# Fitting a minibinder to a viral helicase domain

A lone tyrosine sits among valines, isoleucines and a methionine on the strands that line this binding site, with helices and a loop nearby. The target is the SF3 helicase domain of the genome polyprotein of San Miguel sea lion virus serotype 1.

Target sequence: DNVISCCTRRKAIATKRTAPVAVILTGPPGCGKTTAAFALAKRLSQQKPSIISLDVDHHDTYTGNEVCIIDEFDSSDKVDYANFVVNMVNTNPMVLNCDLVENKGKTFRSKYVIMKSNSETPVKPTSRRAGAFYRRVMIVDVKNTAVENWKRENPGK

Starting minibinder, 72 residues: PSLREKVLMILAEIQRIVDAPEMPSRNFLANALAITEFLAAIVEYDDGDPELMQKIADTKMSVIRLLQALDN

This is the structural model for those sequences.
């Protein structure tokens, strides 16, 4: 860990930021969520997306690039995903847990967030945090597009 | 609601604030600009509906005009 990197991260912690724009791609396993996530990331930025897995304790590999892709949102019942999103989609600095000393003080800096969930309701609507969570994200269904387009054009059939 | 409906609701909210007499904060305008860019990417990936893409572009331009006004 070098002193310049530590000092830069501490200054970033003190600075307010623009809240990222967050989308949750929903649909059953294998419906194309990952393909859609990377396609959207490519349209939004020339930088490689940074990947965060919420089921690990440390985010040392987070790069701070413009687009952040988060793995399956409801893959673990041990993590408070709602709280993570509420803190992430915010103007206050967000410090990420990191294991290595040179990564301590790393902050979330991405402009766009793409999340993937197998559930259309990754947070129960009756949860205390449901309101705060759902007003921060846009839910986009990535199911079979041809079937969904047909249903949209032929309601009731 | 459908993707189209969600996009239109978000654009309407941005447009309402941009059209109000009080100048929005720079942070709001920066966030709104990012939203319009994200919506454009989503709609292009879905079906690229030209009408919806144009509405996104119109709202984006409204946001840009205010950002430019803040810089003067």
């Amino acid at each position: 860990d070098n002193v310049i990197s530590c000092c830069t991260r501490r200054k970033a912690i003190a600075t307010k930021r623009t809240a990222p724009v967050a989308v949750i791609l929903t649909g059953p396993p294998g419906c194309g969520k990952t393909t859609a996530a990377f396609a959207l990331a490519k349209r939004l930025s020339q930088q490689k997306p940074s990947i965060i897995s919420l089921d690990v304790d440390h985010h040392d590999t987070y790069t701070g690039n413009e687009v952040c892709i988060i793995d399956e949102f409801d893959s673990s019942d041990k993590v408070d995903y709602a709280n993570f999103v509420v803190n992430m989609v915010n103007t206050n600095p967000m410090v990420l847990n990191c294991d290595l000393v040179e990564n301590k003080g790393k902050t979330f800096r991405s402009k766009y967030v793409i999340m993937k969930s197998n559930s259309e309701t990754p947070v129960k609507p009756t949860s205390r945090r449901a309101g705060a969570f759902y007003r921060r994200v846009m839910i986009v269904d990535v199911k079979n597009t041809a079937v969904e387009n047909w249903k949209r054009e032929n309601p009731g059939k | 609601p459908s993707l189209r409906e969600k996009v239109l609701m978000i654009l309407a909210e941005i447009q309402r604030i941009v059209d109000a007499p009080e100048m929005p904060s720079r942070n709001f305008l920066a966030n709104a600009l990012a939203i319009t860019e994200f919506l454009a990417a989503i709609v292009e990936y879905d079906d690229g509906d030209p009408e919806l893409m144009q509405k996104i572009a119109d709202t984006k331009m409204s946001v840009i005009r205010l950002l430019q006004a803040l810089d003067n």

Every structure here was computed, and every verdict on binding came from a prediction rather than a measurement.

The binder docked mainly through helix 2, which met the target's tyrosine, Y112, and its hydrophobic neighbours, while helix 1 reached target M138 and I139. Each mutant was compared with the parent, the best design up to that point.

## A34Y+I42M

According to the structural model, A34Y+I42M left binding about the same. On helix 2, Y34 kept alanine's contact with target K111 and added T18, while M42 kept target L40 and added M138. Contacts elsewhere came and went, including a lost one between binder F38 and target I114, so gains and losses may have cancelled. The starting design remained the parent.

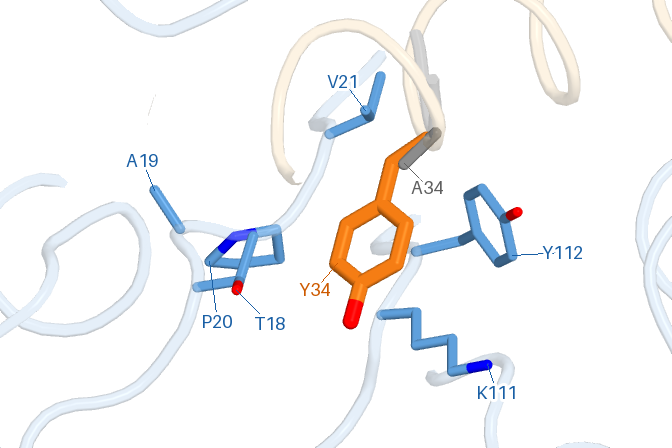
A34Y near target T18, K111 and Y112, with the old side chain gray, the new one orange and target residues blue. Dashes in these pictures mark polar contacts in a single prediction; only those that persist from model to model count as bonds in the text.

## E37D

Following E37D, predicted binding was essentially unaltered. This helix 2 glutamate had formed a salt bridge with target K111 and a hydrogen bond with Y112. The shorter aspartate lost both and only grazed target L44 and Y112, suggesting that those polar links contributed little. The edit was not kept.

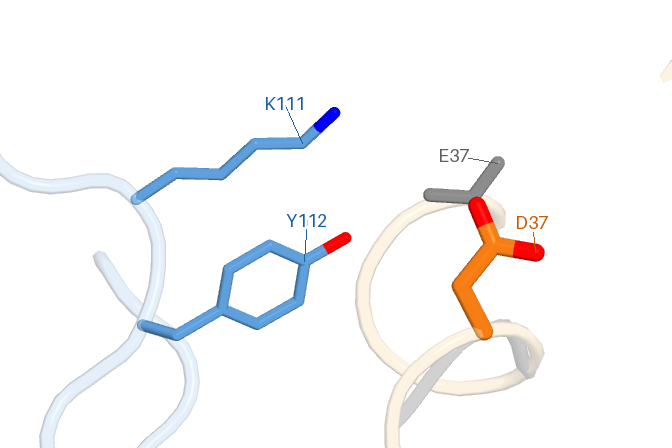
E37D beside target K111 and Y112.

## E37D+A41Q

The modelled interaction of E37D+A41Q was far weaker than the parent's. No reliable docking emerged, and the pair was dropped. Because E37D alone was tolerated, suspicion fell on A41Q: the small helix 2 alanine had rested against target R43 and L44, where glutamine may not fit.

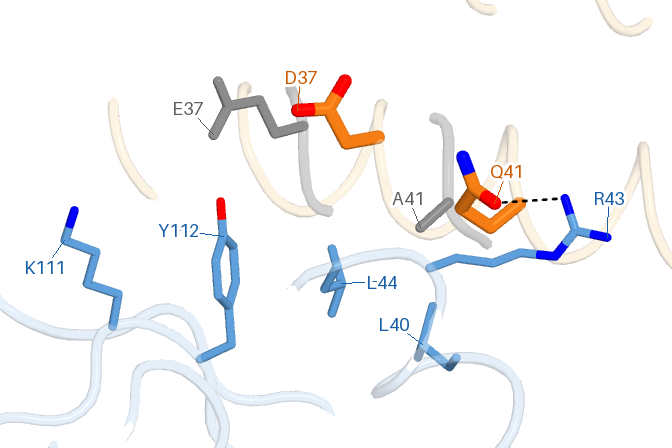
E37D+A41Q with target R43, L44, K111 and Y112.

## I10F+I42N

In the model, I10F+I42N sharply decreased binding, and the mutant, which could not be placed with confidence, was discarded. Binder I10 on helix 1 had covered target M138, and I42 on helix 2 had met target L40. A bulky ring might crowd the first contact and a polar amide would suit the second poorly, but the effects were not separated.

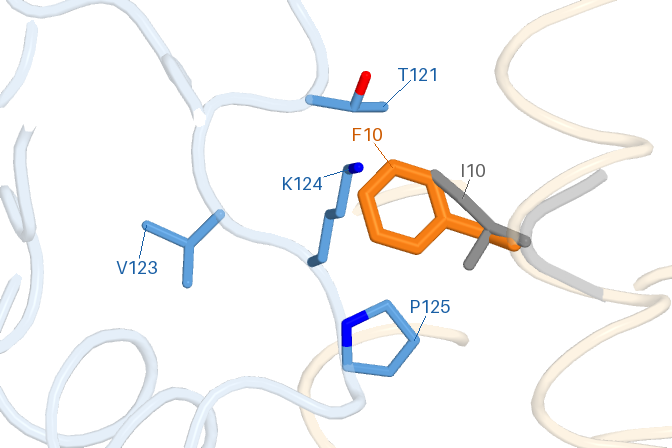
I10F, with the old binder overlaid, near target T121, V123, K124 and P125.

## I35M+E37Y

Following I35M+E37Y, predicted binding was enhanced, and this mutant became the parent. On helix 2, M35 lay against target V21 as isoleucine had. Y37 traded glutamate's polar links to target K111 and Y112 for glancing contact with L44 and Y112. Flexible methionine may have fitted more comfortably, but the contacts did not explain the gain.

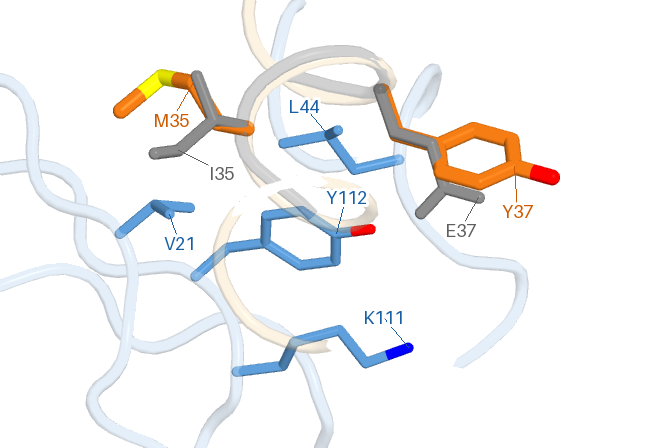
I35M+E37Y beside target V21, L44, K111 and Y112.

## L3M+Y45T

The predicted interaction of L3M+Y45T lost a great deal of strength, and the parent stood. Binder Y45 on helix 2 had spread its ring over target A36, A39 and L40. Threonine left that patch for target R43, A146 and N149 as the binder shifted. On helix 1, M3 lost leucine's faint contact with target M138 and V140. Either loss of nonpolar contact could have contributed.

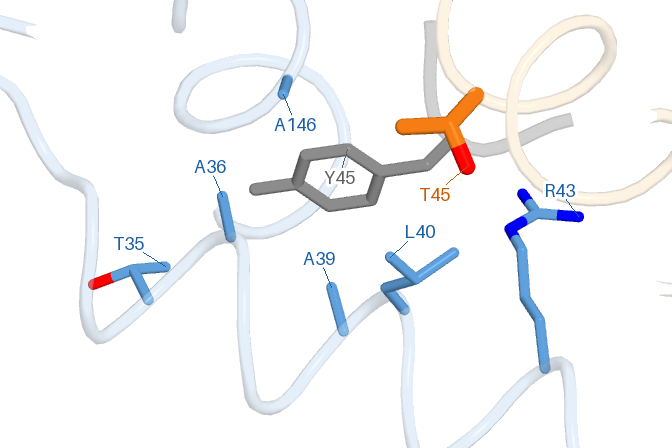
Y45T among target A36, A39, L40, R43 and A146.

## F38Y+Y45W

The structural model indicated that F38Y+Y45W decreased binding, so neither edit was kept. Y38, midway along helix 2, retained phenylalanine's hydrophobic partners and hydrogen-bonded to the backbone of target V113. W45 held target A36 and L40 but exchanged A39 for V142. Burying a hydroxyl can cost more than its hydrogen bond repays, though the larger tryptophan could equally have been responsible.

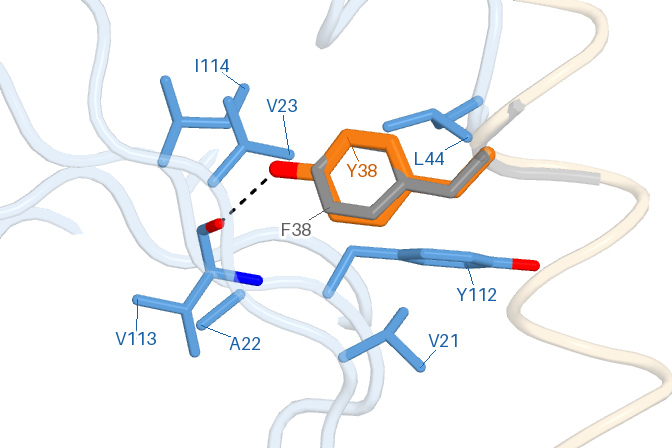
F38Y among target V21, V23, L44, Y112 and V113.

## L3T+A34F

After L3T+A34F, computed binding was greatly reduced, with no trustworthy placement, and the parent stayed. Binder L3 had brushed target M138 and V140, while A34 had sat against target K111 and Y112. Crowding at position 34 was no sure explanation, since tyrosine had been tolerated there in another background, and the polar threonine may also have mattered.

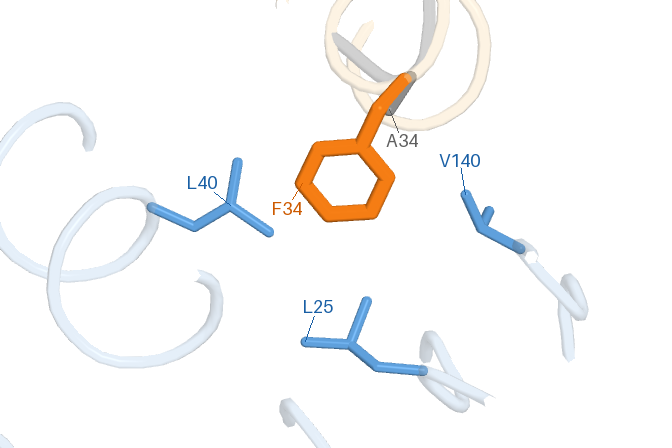
A34F, with the old binder overlaid, near target L25, L40 and V140.

## N31V+F38Y

The modelled interaction of N31V+F38Y fell far below the parent's, and the pair was rejected. N31 on helix 2 had hydrogen-bonded to the backbone of target A19, which valine's side chain cannot do. The binder docked differently: V31 took over target V21, L44 and Y112 from position 38, and Y38 moved to target A36 and T145. The asparagine may have helped hold the helix in register.

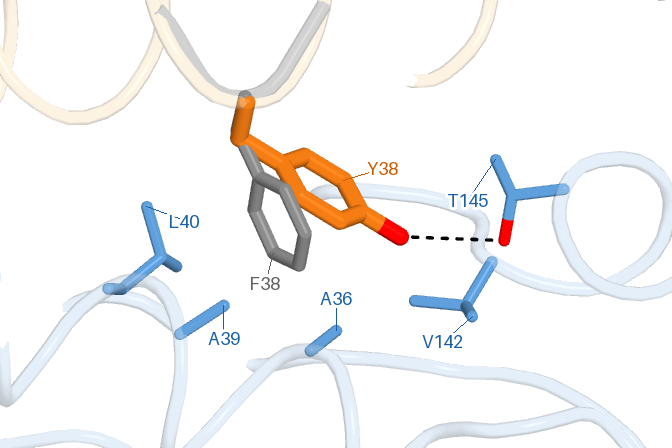
F38Y, with the old binder overlaid, near target A36, L40 and T145.

## Y37E+I42M

According to the model, Y37E+I42M left binding roughly unchanged, and the parent was retained. E37 recovered its salt bridge to target K111 and hydrogen bond to Y112. M42 added target V23 and M138 to isoleucine's partners, L40 and V140. Extra contacts thus brought no clear predicted benefit.

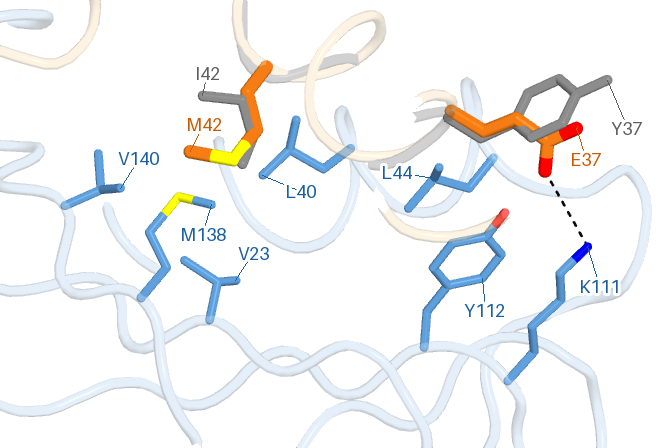
Y37E+I42M with target V23, L40, K111, Y112, M138 and V140.

## A30E

Following A30E, predicted binding was enhanced, making this mutant the parent. The helix 2 alanine had simply touched T18 in a target loop. Glutamate preserved that contact and added a hydrogen bond to T18, plausibly securing this part of the helix. Binder L3 also settled against target V140.

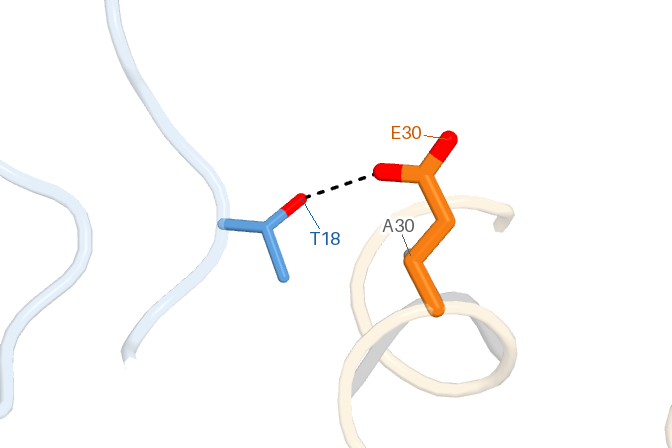
A30E beside target T18.

## I10Y+D47V

The predicted interaction of I10Y+D47V lost a little strength, so the pair was set aside. Y10 met target M138 as isoleucine had. In a binder loop, V47 replaced aspartate's slight contact with target A146 by leaning on N149 and R152. Helix 2 contacts were also reshuffled, leaving no obvious cause for the small decline.

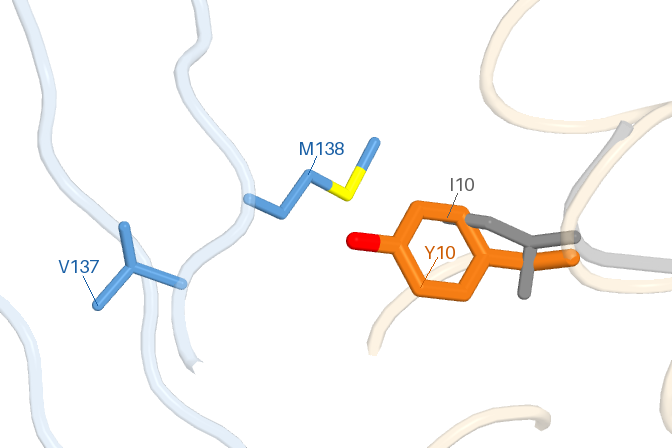
I10Y beside target V137 and M138.

## N31F+P50A

In the structural model, N31F+P50A decreased binding severely and was not carried forward. Position 50 on helix 3 had no stable target contact before or after. F31 gave up the hydrogen bond to target A19 and occupied V21, V23, L44, Y112 and M138 in a different docking. As with valine, a hydrophobic residue here may have competed for the patch normally held by binder F38.

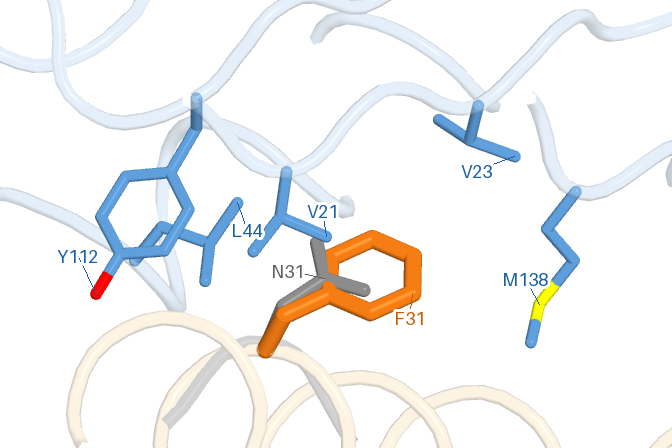
N31F, with the old binder overlaid, among target V21, V23, L44, Y112 and M138.

## Y37M

After Y37M, computed binding was much the same, and the parent stood. Tyrosine had rested on target Y112, whereas methionine merely skimmed L44 and Y112. Position 37 again appeared to accept quite different chemistries.

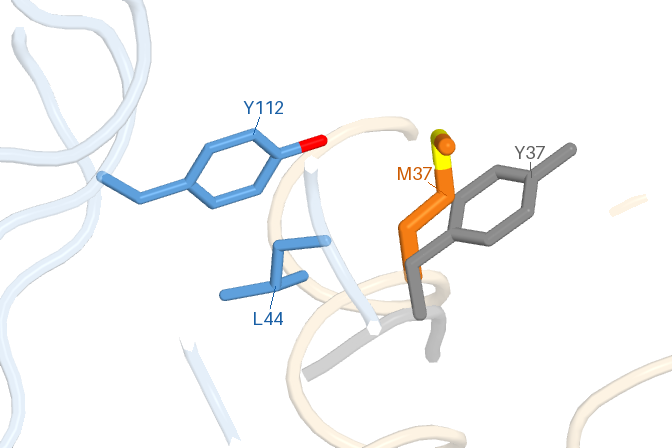
Y37M beside target L44 and Y112.

## L3M

The modelled interaction of L3M lost strength against the parent, and leucine was kept. Binder L3 had lain against target V140, but methionine found no lasting partner, and binder I10 lost target M138. Branched leucine may seat helix 1 better, despite the mutant's new contacts near the target's N-terminus.

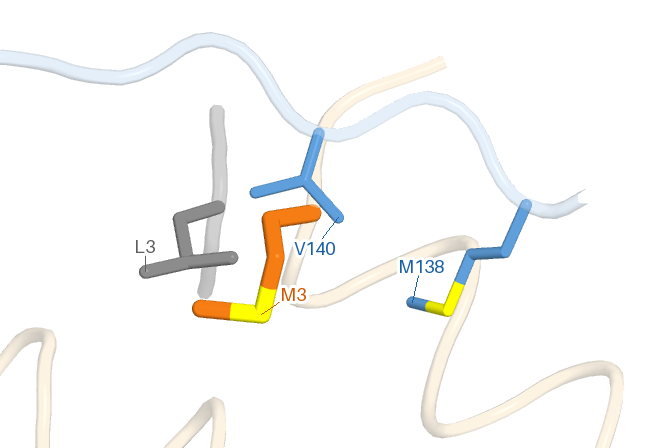
L3M near target M138 and V140.

## E22K+N31R

According to the model, E22K+N31R had little effect on binding, and neither edit was adopted. Binder loop position 22 remained without a steady partner. R31 preserved the hydrogen bond to target A19 and reached the backbone of target V3, I4, C6 and P20, while some binder contacts with target T18 disappeared. This fitted the idea that position 31 needs a hydrogen-bonding side chain.

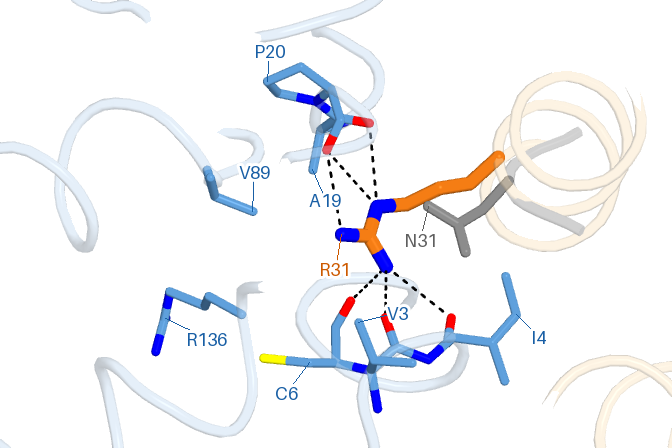
N31R among target V3, I4, C6, A19 and P20.

## F38M+D46Q

Following F38M+D46Q, predicted binding was slightly enhanced, and both edits were kept. M38 held target V21, V23, L44 and Y112 but released A22 and I114. At the end of helix 2, Q46 lost aspartate's hydrogen bond to the backbone of target A146 and only brushed T145 and N149. These sparser contacts did not account for the gain, and neither edit was tested alone.

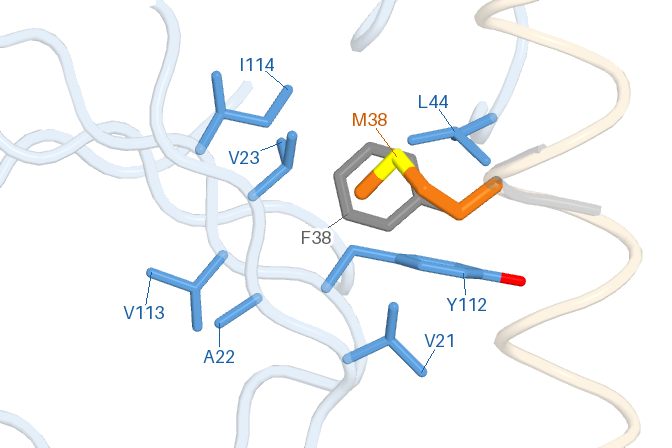
F38M among target V21, V23, L44, Y112 and I114.

## What this target wants from a binder

The best design overall carried A30E+I35M+E37Y+F38M+D46Q. It was predicted to bind far better than the start, with a confidently modelled interface.

Final sequence: PSLREKVLMILAEIQRIVDAPEMPSRNFLENALAMTYMLAAIVEYQDGDPELMQKIADTKMSVIRLLQALDN

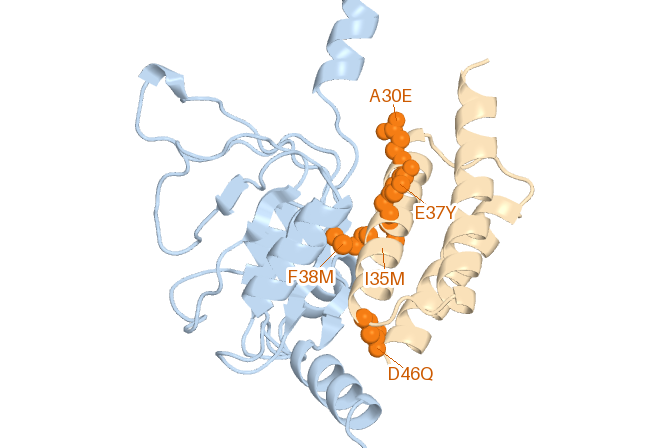
The final complex, with the target pale blue, the binder pale orange and side chains that differ from the start as orange spheres.

The predictions favored a hydrophobic face on helix 2: methionine at 35 against target V21, methionine or phenylalanine at 38 against target V21, V23, L44 and Y112, and isoleucine or methionine at 42 against target L40. A small alanine at 41 and a tyrosine at 45, lying over target A36, A39 and L40, completed that face. On helix 1, they favored leucine at 3 and isoleucine at 10, the latter against target M138.

At the target's loop, they favored hydrogen bonds, from glutamate at 30 to target T18 and from asparagine or arginine at 31 to the backbone of target A19. Binder position 37 was permissive, and its salt bridge appeared dispensable.

The predictions disfavored methionine at 3. They also argued against hydrophobic residues at 31, tyrosine at 38, glutamine at 41, asparagine at 42, and threonine or tryptophan at 45, although each of those warnings came from paired edits.